Mutating a nanobody against a thioester hydrolase domain

The starting design is a 126-residue nanobody that lays its CDR3 loop along a strand of the target, while its other loops and part of its framework rest against a neighbouring helix. The target is a BAAT/acyl-CoA thioester hydrolase C-terminal domain-containing protein from Sphingobacterium haloxyli, and the sequence used may be just one domain of it.

Target: MEKMFKLVKDPVFIVGCRADRVTPVARYARHYHALIEHSEYFEFDGEVGHYVMLPEASDEVKKETPEVFVDDPSVDRKSVHQKVIDLAIDFFAEHINKV

Starting nanobody: QVQLVESGGGLVQAGGSLRLSCAASGNLEGVLMMGWYRQTPGSQRELVATIAHPFGPGAGNTNYVDSVKGRFTISGDNAKNTVYLQMSSLKPEDTAVYYCNLLKLDFDDFIFIFYWGQGTQVTVSS

Modelled complex:
Amino acid sequence: MEKMFKLVKDPVFIVGCRADRVTPVARYARHYHALIEHSEYFEFDGEVGHYVMLPEASDEVKKETPEVFVDDPSVDRKSVHQKVIDLAIDFFAEHINKV
Amino acid sequence: QVQLVESGGGLVQAGGSLRLSCAASGNLEGVLMMGWYRQTPGSQRELVATIAHPFGPGAGNTNYVDSVKGRFTISGDNAKNTVYLQMSSLKPEDTAVYYCNLLKLDFDDFIFIFYWGQGTQVTVSS
């Protein structure tokens, strides 16, 4: 979506994953952060991949499509989701009255 | 685009109950969280309750501010794309405008976007 974020009045929060091989941070998340003047940015290091933000899947779905739903053993998908939720709540609390 | 429509607010006696509903519509892919905030005049909006992945398979984690624990329950209905706040044992200090909130990931650019409803008034008389 190339809708110019300079026209967006609401705060913008961007999350990148350094291990994302599908949408590398240099060309996507970091690039969007550079374009959006009032954005805040957080980047997961380690082995947090492209599909991590999808919901946890059942064991059956994980067997069917492991490349999407099975994370590196060092990654707990639920913990990644909770981290993003906590960051977003804090980000909103800092910006709720400035808009 | 996402739209949120709150309903279920109103006037209730202290000790009473209300159920707020928040119906979500539009592109709901990437919804990570929905929640309820509330606001009184002259104050900042405060978080009331959150539910992770309300429309995904399985129940997500819920969280509550301490002042409503044991009295309020947040839940989701993925068939209706709706999140509820069941409020019980209501107190005059629960009087506020209640806002539904949705956090979603836009898969095209991996930006997290907040959406807000218009709010619904809850008034608890003593």

Every structure and binding effect described here comes from computation, and none from measurement. Residues are numbered sequentially along each chain, without an antibody numbering scheme. Mutations are always in the binder, and each mutant is compared with the baseline, the best design so far.

In CDR3, binder F112 makes a backbone hydrogen bond with target F13, and its side chain lies between the strand and the helix. Binder L32, M33, L103 and F114 cover the helix's greasy face, which includes target V84, I85, A88, I89 and F92. In CDR2, binder H53 hydrogen-bonds to target H81.

The first mutant is L32→G + L103→I + D108→S. In CDR1, L32 packs against target H81, V84 and I85; in CDR3, L103 meets target A88, and D108 grazes target M1 and Y32. Computed binding goes down sharply, and no reliable pose emerges. Stripping a leucine from the helix face is a plausible cause, though the three mutations cannot be separated.

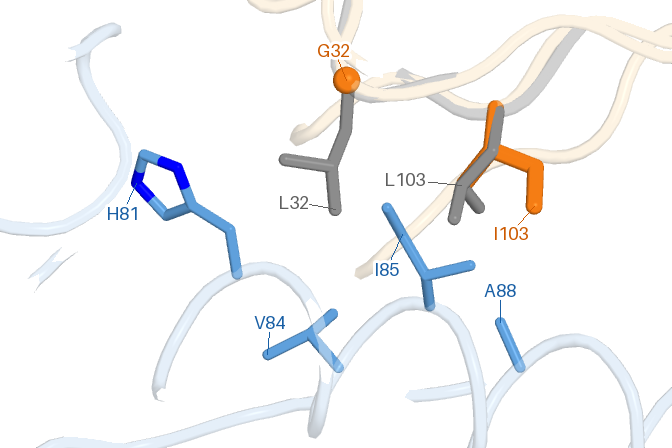
L32→G and L103→I, laid onto the earlier pose near target H81, V84, I85 and A88, with old side chains gray, new ones orange and target residues blue. These views use one predicted model apiece and draw its polar contacts as dashes; some don't hold up in repeat predictions, and the text doesn't count them.

D109→Y replaces a CDR3 aspartate that rests on target Y32. The score is essentially unchanged, and the baseline stays. The tyrosine lies against target F5 instead, and binder F110 picks up target Y28, so the ring may largely be trading one contact for another.

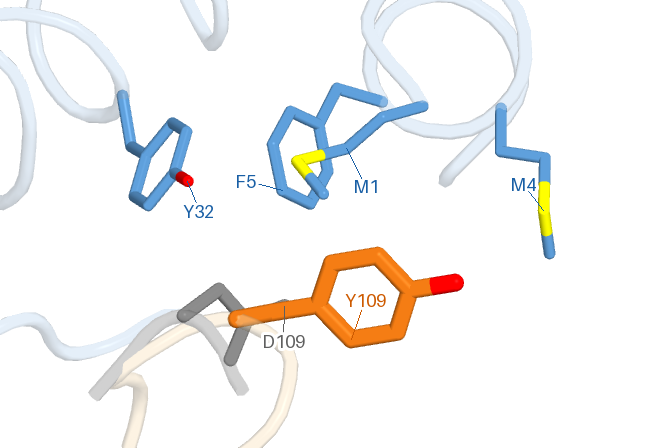
D109→Y beside target M1, M4, F5 and Y32.

L32→V + D109→Y + F112→L combines that tyrosine with changes to the leucine on the helix and to the phenylalanine that touches target F13, V15 and V84. This mutant outperforms the baseline in silico by a wide margin and replaces it. V32 contacts target M53 and I85, Y109 spans target M1, F5 and Y32, and L112 keeps the old contacts while adding target A88. Binder F110 gains target Y28, A29 and Y32, although contacts with target I89 and L54 are lost elsewhere. Smaller aliphatic side chains may let CDR3 settle more snugly. The tyrosine did little alone, but no single mutation can be given the credit.

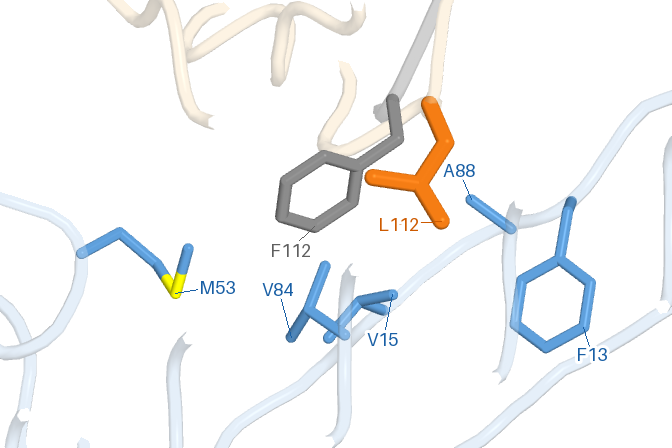
F112→L among target F13, V15, M53, V84 and A88.

F114→L shrinks a CDR3 residue that sits on target A88 and F92. The modelled interface improves clearly, and the mutation joins the baseline. Leucine keeps only F92, while binder H53 gains target L54. A smaller hydrophobe probably lets the binder seat better, even though it touches less itself.

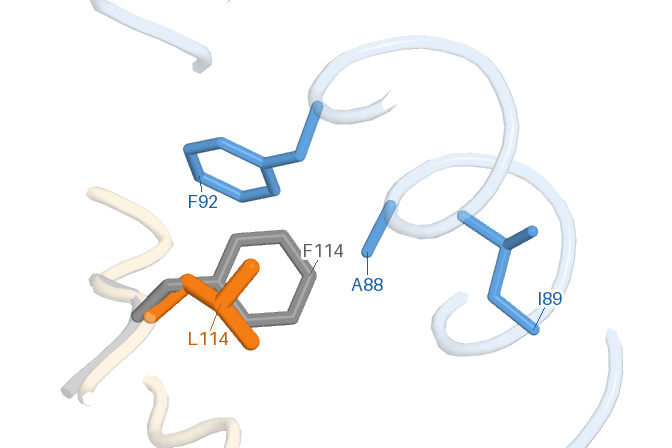
F114→L next to target A88, I89 and F92.

F55→G removes a CDR2 ring that has no stable contact with the target. It is expected to reduce affinity greatly. The glycine only brushes target P55, while binder V32 loses target M53 and binder L112 loses target A88. Direct contacts do not explain this; the phenylalanine may support the loop's shape, or glycine may make it too flexible.

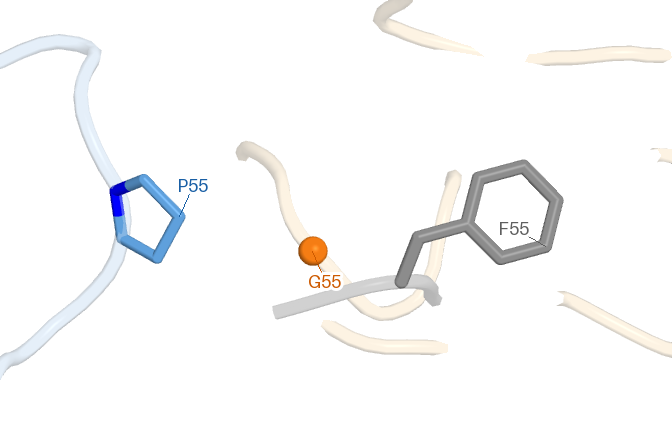
F55→G near target P55.

L112→I swaps in an isomer where leucine now touches target F13, V15, V84, A88 and F92. The mutant is far inferior by the score. Isoleucine keeps the backbone hydrogen bond and the strand contacts but loses those on the helix, and a new bond from binder A59 to target K78 does not compensate. Branching close to the backbone seems to be the wrong shape for bridging strand and helix.

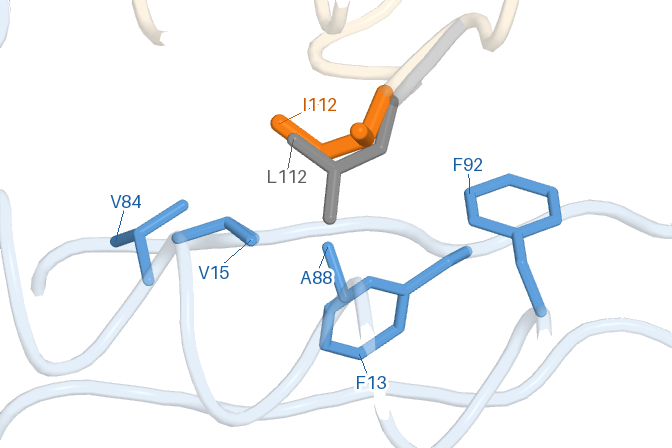
L112→I with target F13, V15, V84, A88 and F92.

Y109→R puts a positive charge in place of the ring lying on target M1, F5 and Y32. Computed binding drops steeply. Arginine holds only F5, and binder H53 and L112 lose target L54 and A88, respectively. A flexible, charged chain is probably a poor substitute for a flat ring on this largely aromatic patch.

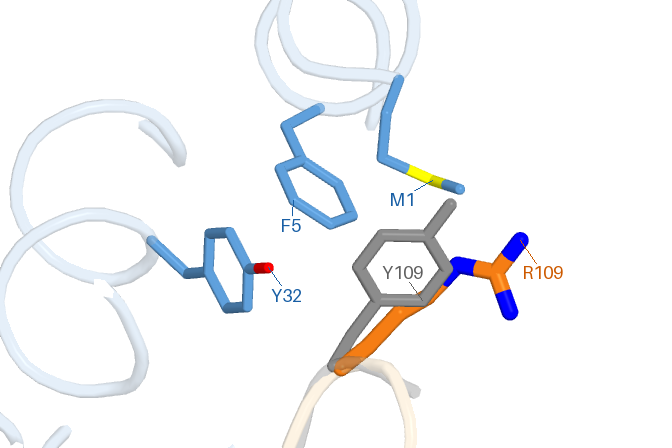
Y109→R facing target M1, F5 and Y32.

F55→G + F107→L + I113→L alters three peripheral residues: CDR3's F107 grazes target M53, and the other two make no lasting contact. The modelled interface deteriorates badly. L107 only skims target H50, M53 and L54, and binder H53 loses L54. Since F55→G was very costly alone, it could account for the result.

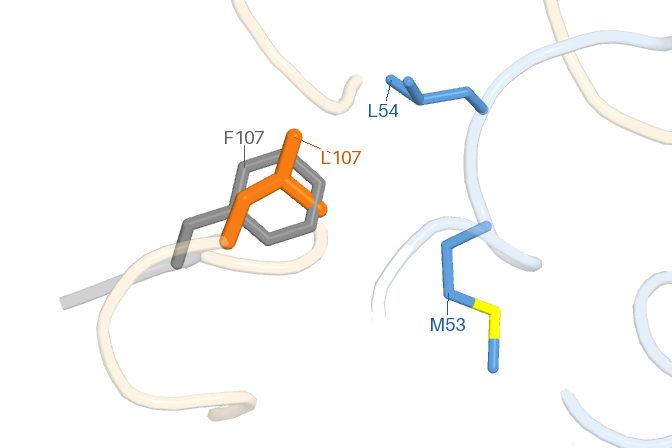
F107→L near target M53 and L54.

I113→L is then tested alone, at a CDR3 position that does not steadily touch the target. The score hardly moves, and the baseline is kept. Leucine makes no stable contact either, which probably explains why this swap is tolerated when the reverse one next door is not.

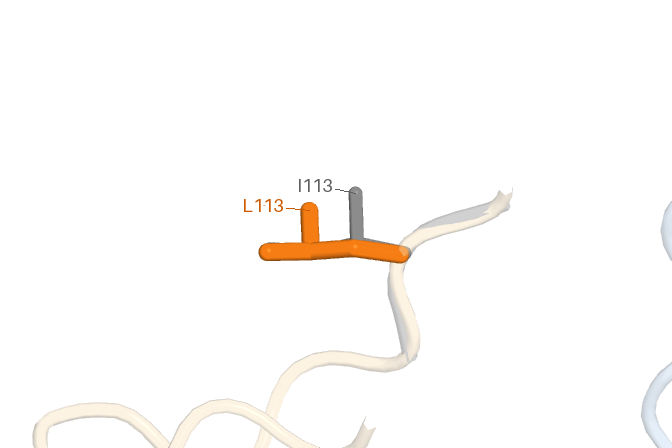
I113→L, with no target residue close enough to draw.

In H53→F + F107→I + L114→I, the histidine hydrogen-bonds to target H81 and the backbone of target M53, and packs against target L54, P55 and H81. F107 grazes target M53, and L114 rests on target F92. The mutant underperforms heavily in silico. The pose shifts, F53 makes neither hydrogen bond, and binder N63 loses its bond to target Q82. I107 barely reaches target H50, while I114 meets target F91 and F92. Losing the polar anchor is a likely contributor, though it is not tested alone.

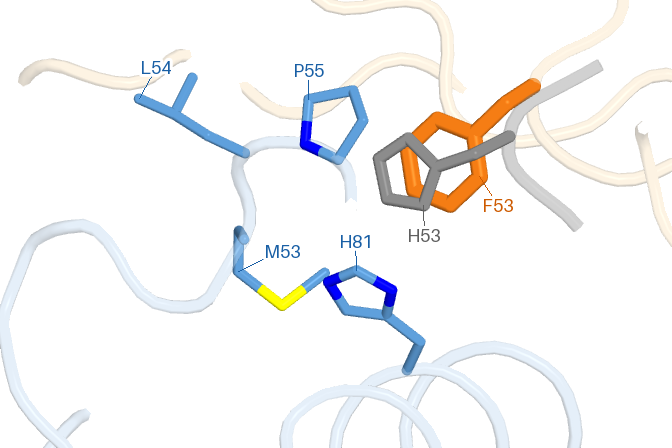
H53→F beside target M53, L54, P55 and H81.

T50→I + Y109→L + F110→Y changes a CDR2 threonine that skims target I89, the tyrosine on target M1, F5 and Y32, and a phenylalanine nestled against target T23, Y28, A29 and Y32. A large loss of affinity is predicted. I50 makes only glancing contacts, and L109 keeps just Y32. Y110 retains a backbone hydrogen bond with target V15, but its ring moves to target H50. The original site may have no room for a hydroxyl, although the other mutations could share the blame.

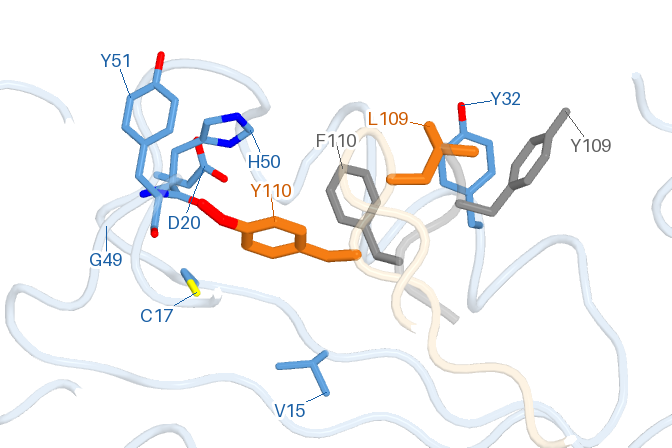
F110→Y and Y109→L amid target V15, C17, D20, Y32 and H50.

G56→N + L105→I + Y109→G involves a CDR2 glycine grazing target P55, a CDR3 leucine on target M53, and again the tyrosine on target M1, F5 and Y32. By the score, the result is much inferior. N56 packs against P55 and bonds to the backbone of target E56, and I105 keeps M53, but G109 has almost no hold. The missing ring probably outweighs the added hydrogen bond.

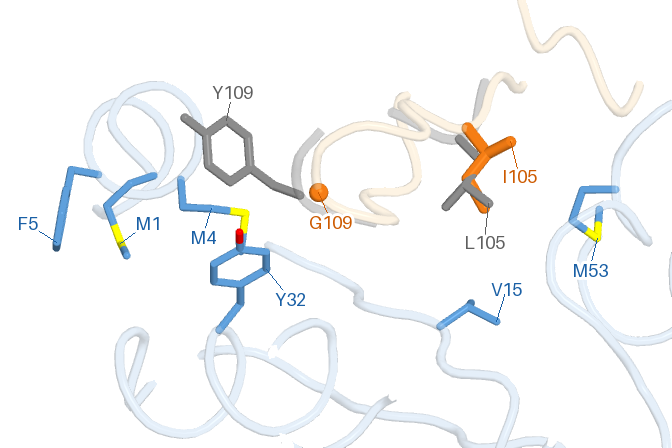
Y109→G and L105→I with target M1, M4, F5, V15, Y32 and M53.

L103→I + Y109→E + L114→F replaces the leucine on target I85 and A88, the same tyrosine, and the leucine on target F92. Computed binding goes down clearly. I103 keeps only A88, and E109 scarcely touches the target. The restored F114 reaches target A88, F91 and F92, yet binder H53 again loses target L54. Both the lost ring at 109 and the extra bulk at 114 may contribute.

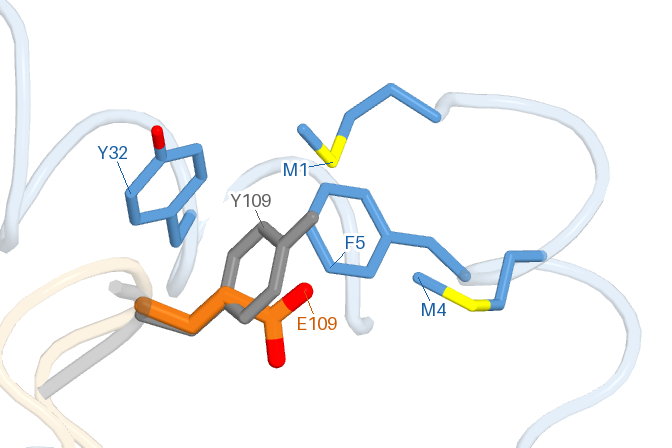
Y109→E near target M1, M4, F5 and Y32.

Y109→N + F110→L + L112→K changes the two rings that share target Y32, together with the leucine bridging strand and helix. The mutant falls far below the baseline in silico, and no dependable pose is found. Burying a lysine among hydrophobic residues is likely to be costly, as is removing both rings.

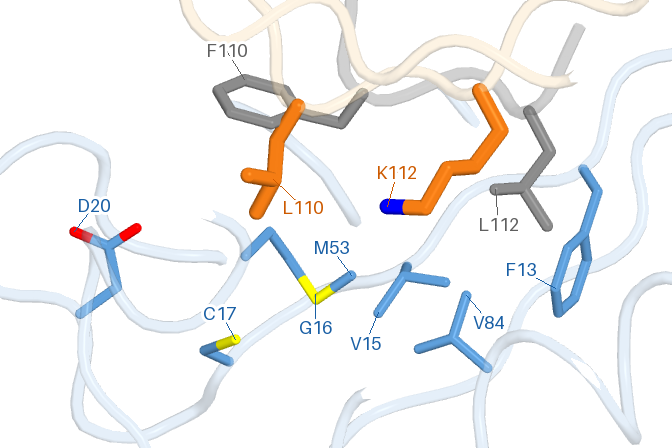
F110→L and L112→K with target F13, V15, C17, D20, M53 and V84.

I111→M lengthens a CDR3 side chain that touches target F5 and V12. Predicted affinity stays about level, so the baseline stands. Methionine keeps V12 and gives up F5, suggesting that this position has some latitude among hydrophobes.

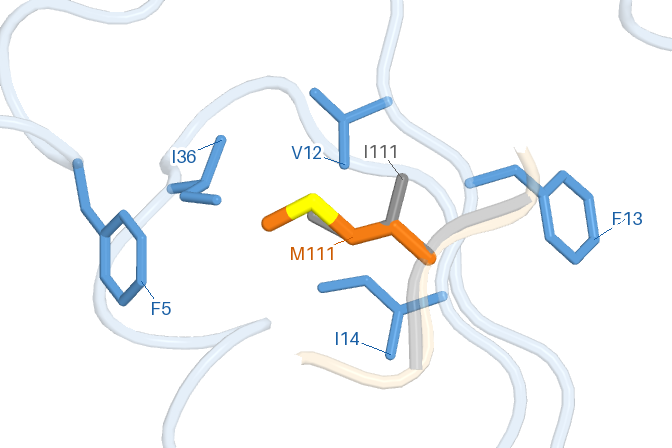
I111→M beside target F5, V12, F13, I14 and I36.

M33→W + D108→L + L114→M alters the CDR1 methionine on target I85, an aspartate grazing target Y32, and the leucine on target F92. The modelled interface deteriorates severely. The new side chains touch much the same partners, but binder H53 loses target L54 and its bond to the M53 backbone, and binder N63 loses target Q82. The bulky tryptophan may push the binder off these contacts, though its effect is not isolated.

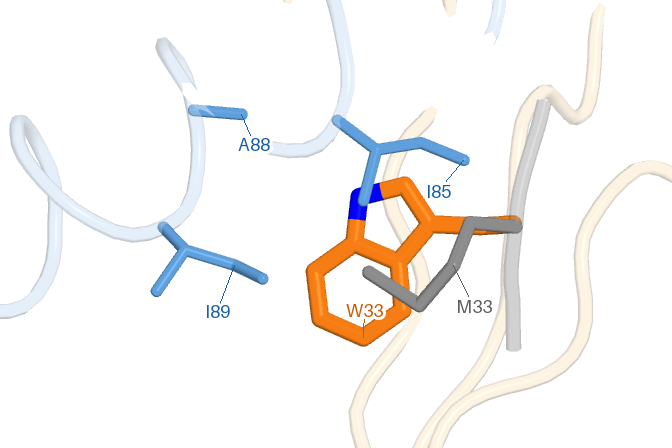
M33→W over target I85, A88 and I89.

A52→Y + A59→V + L112→Y enlarges two CDR2 alanines, which graze target I85 and K78, respectively, and the leucine between strand and helix. The combination is expected to reduce affinity drastically, and it yields no trustworthy pose. Crowding is a reasonable guess, but there are no contacts to check it against.

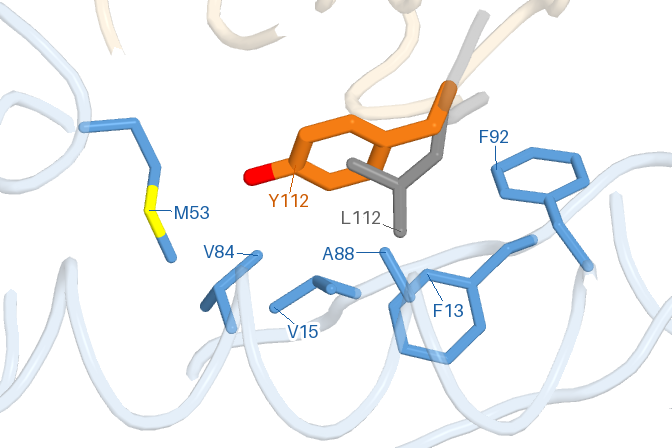
L112→Y among target F13, V15, M53, V84, A88 and F92.

The best design overall carries L32→V + D109→Y + F112→L + F114→L. It is far superior to the start by the score, and its interface is predicted with confidence.

Final nanobody: QVQLVESGGGLVQAGGSLRLSCAASGNLEGVVMMGWYRQTPGSQRELVATIAHPFGPGAGNTNYVDSVKGRFTISGDNAKNTVYLQMSSLKPEDTAVYYCNLLKLDFDYFILILYWGQGTQVTVSS

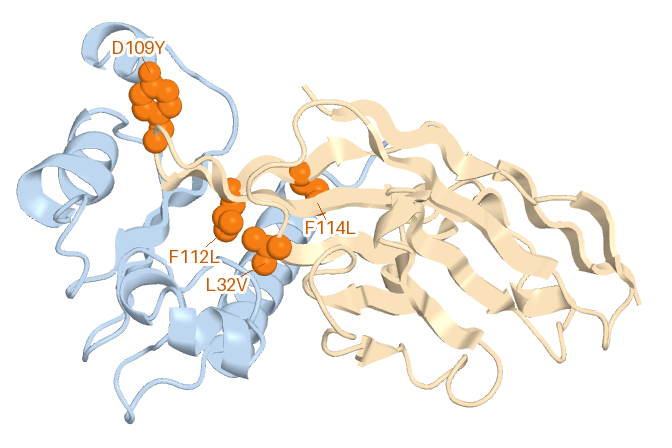
The whole final complex, with the target pale blue, the binder pale orange and the side chains that differ from the start as orange spheres.

Against this target, the predictions favor a CDR3 that pairs with the strand, through backbone hydrogen bonds from binder 110 and 112 to target V15 and F13. They favor leucine at 112 to reach the helix, leucine over phenylalanine at 114 against target F92, and moderate hydrophobes at 32, 33 and 103 around target I85. The best design also has tyrosine at 109 on target M1, F5 and Y32, phenylalanine at 110 near target Y28 and A29, and histidine at 53 as a hydrogen-bonding anchor, though the evidence for the last two comes from combined mutants. Positions 111 and 113 tolerate the conservative swaps tried.

The predictions argue against isoleucine at 112, arginine at 109 and glycine at 55, even though F55 has no steady contact of its own. Less directly, they disfavor other non-aromatic replacements for Y109, charge at 112 and extra bulk against the helix.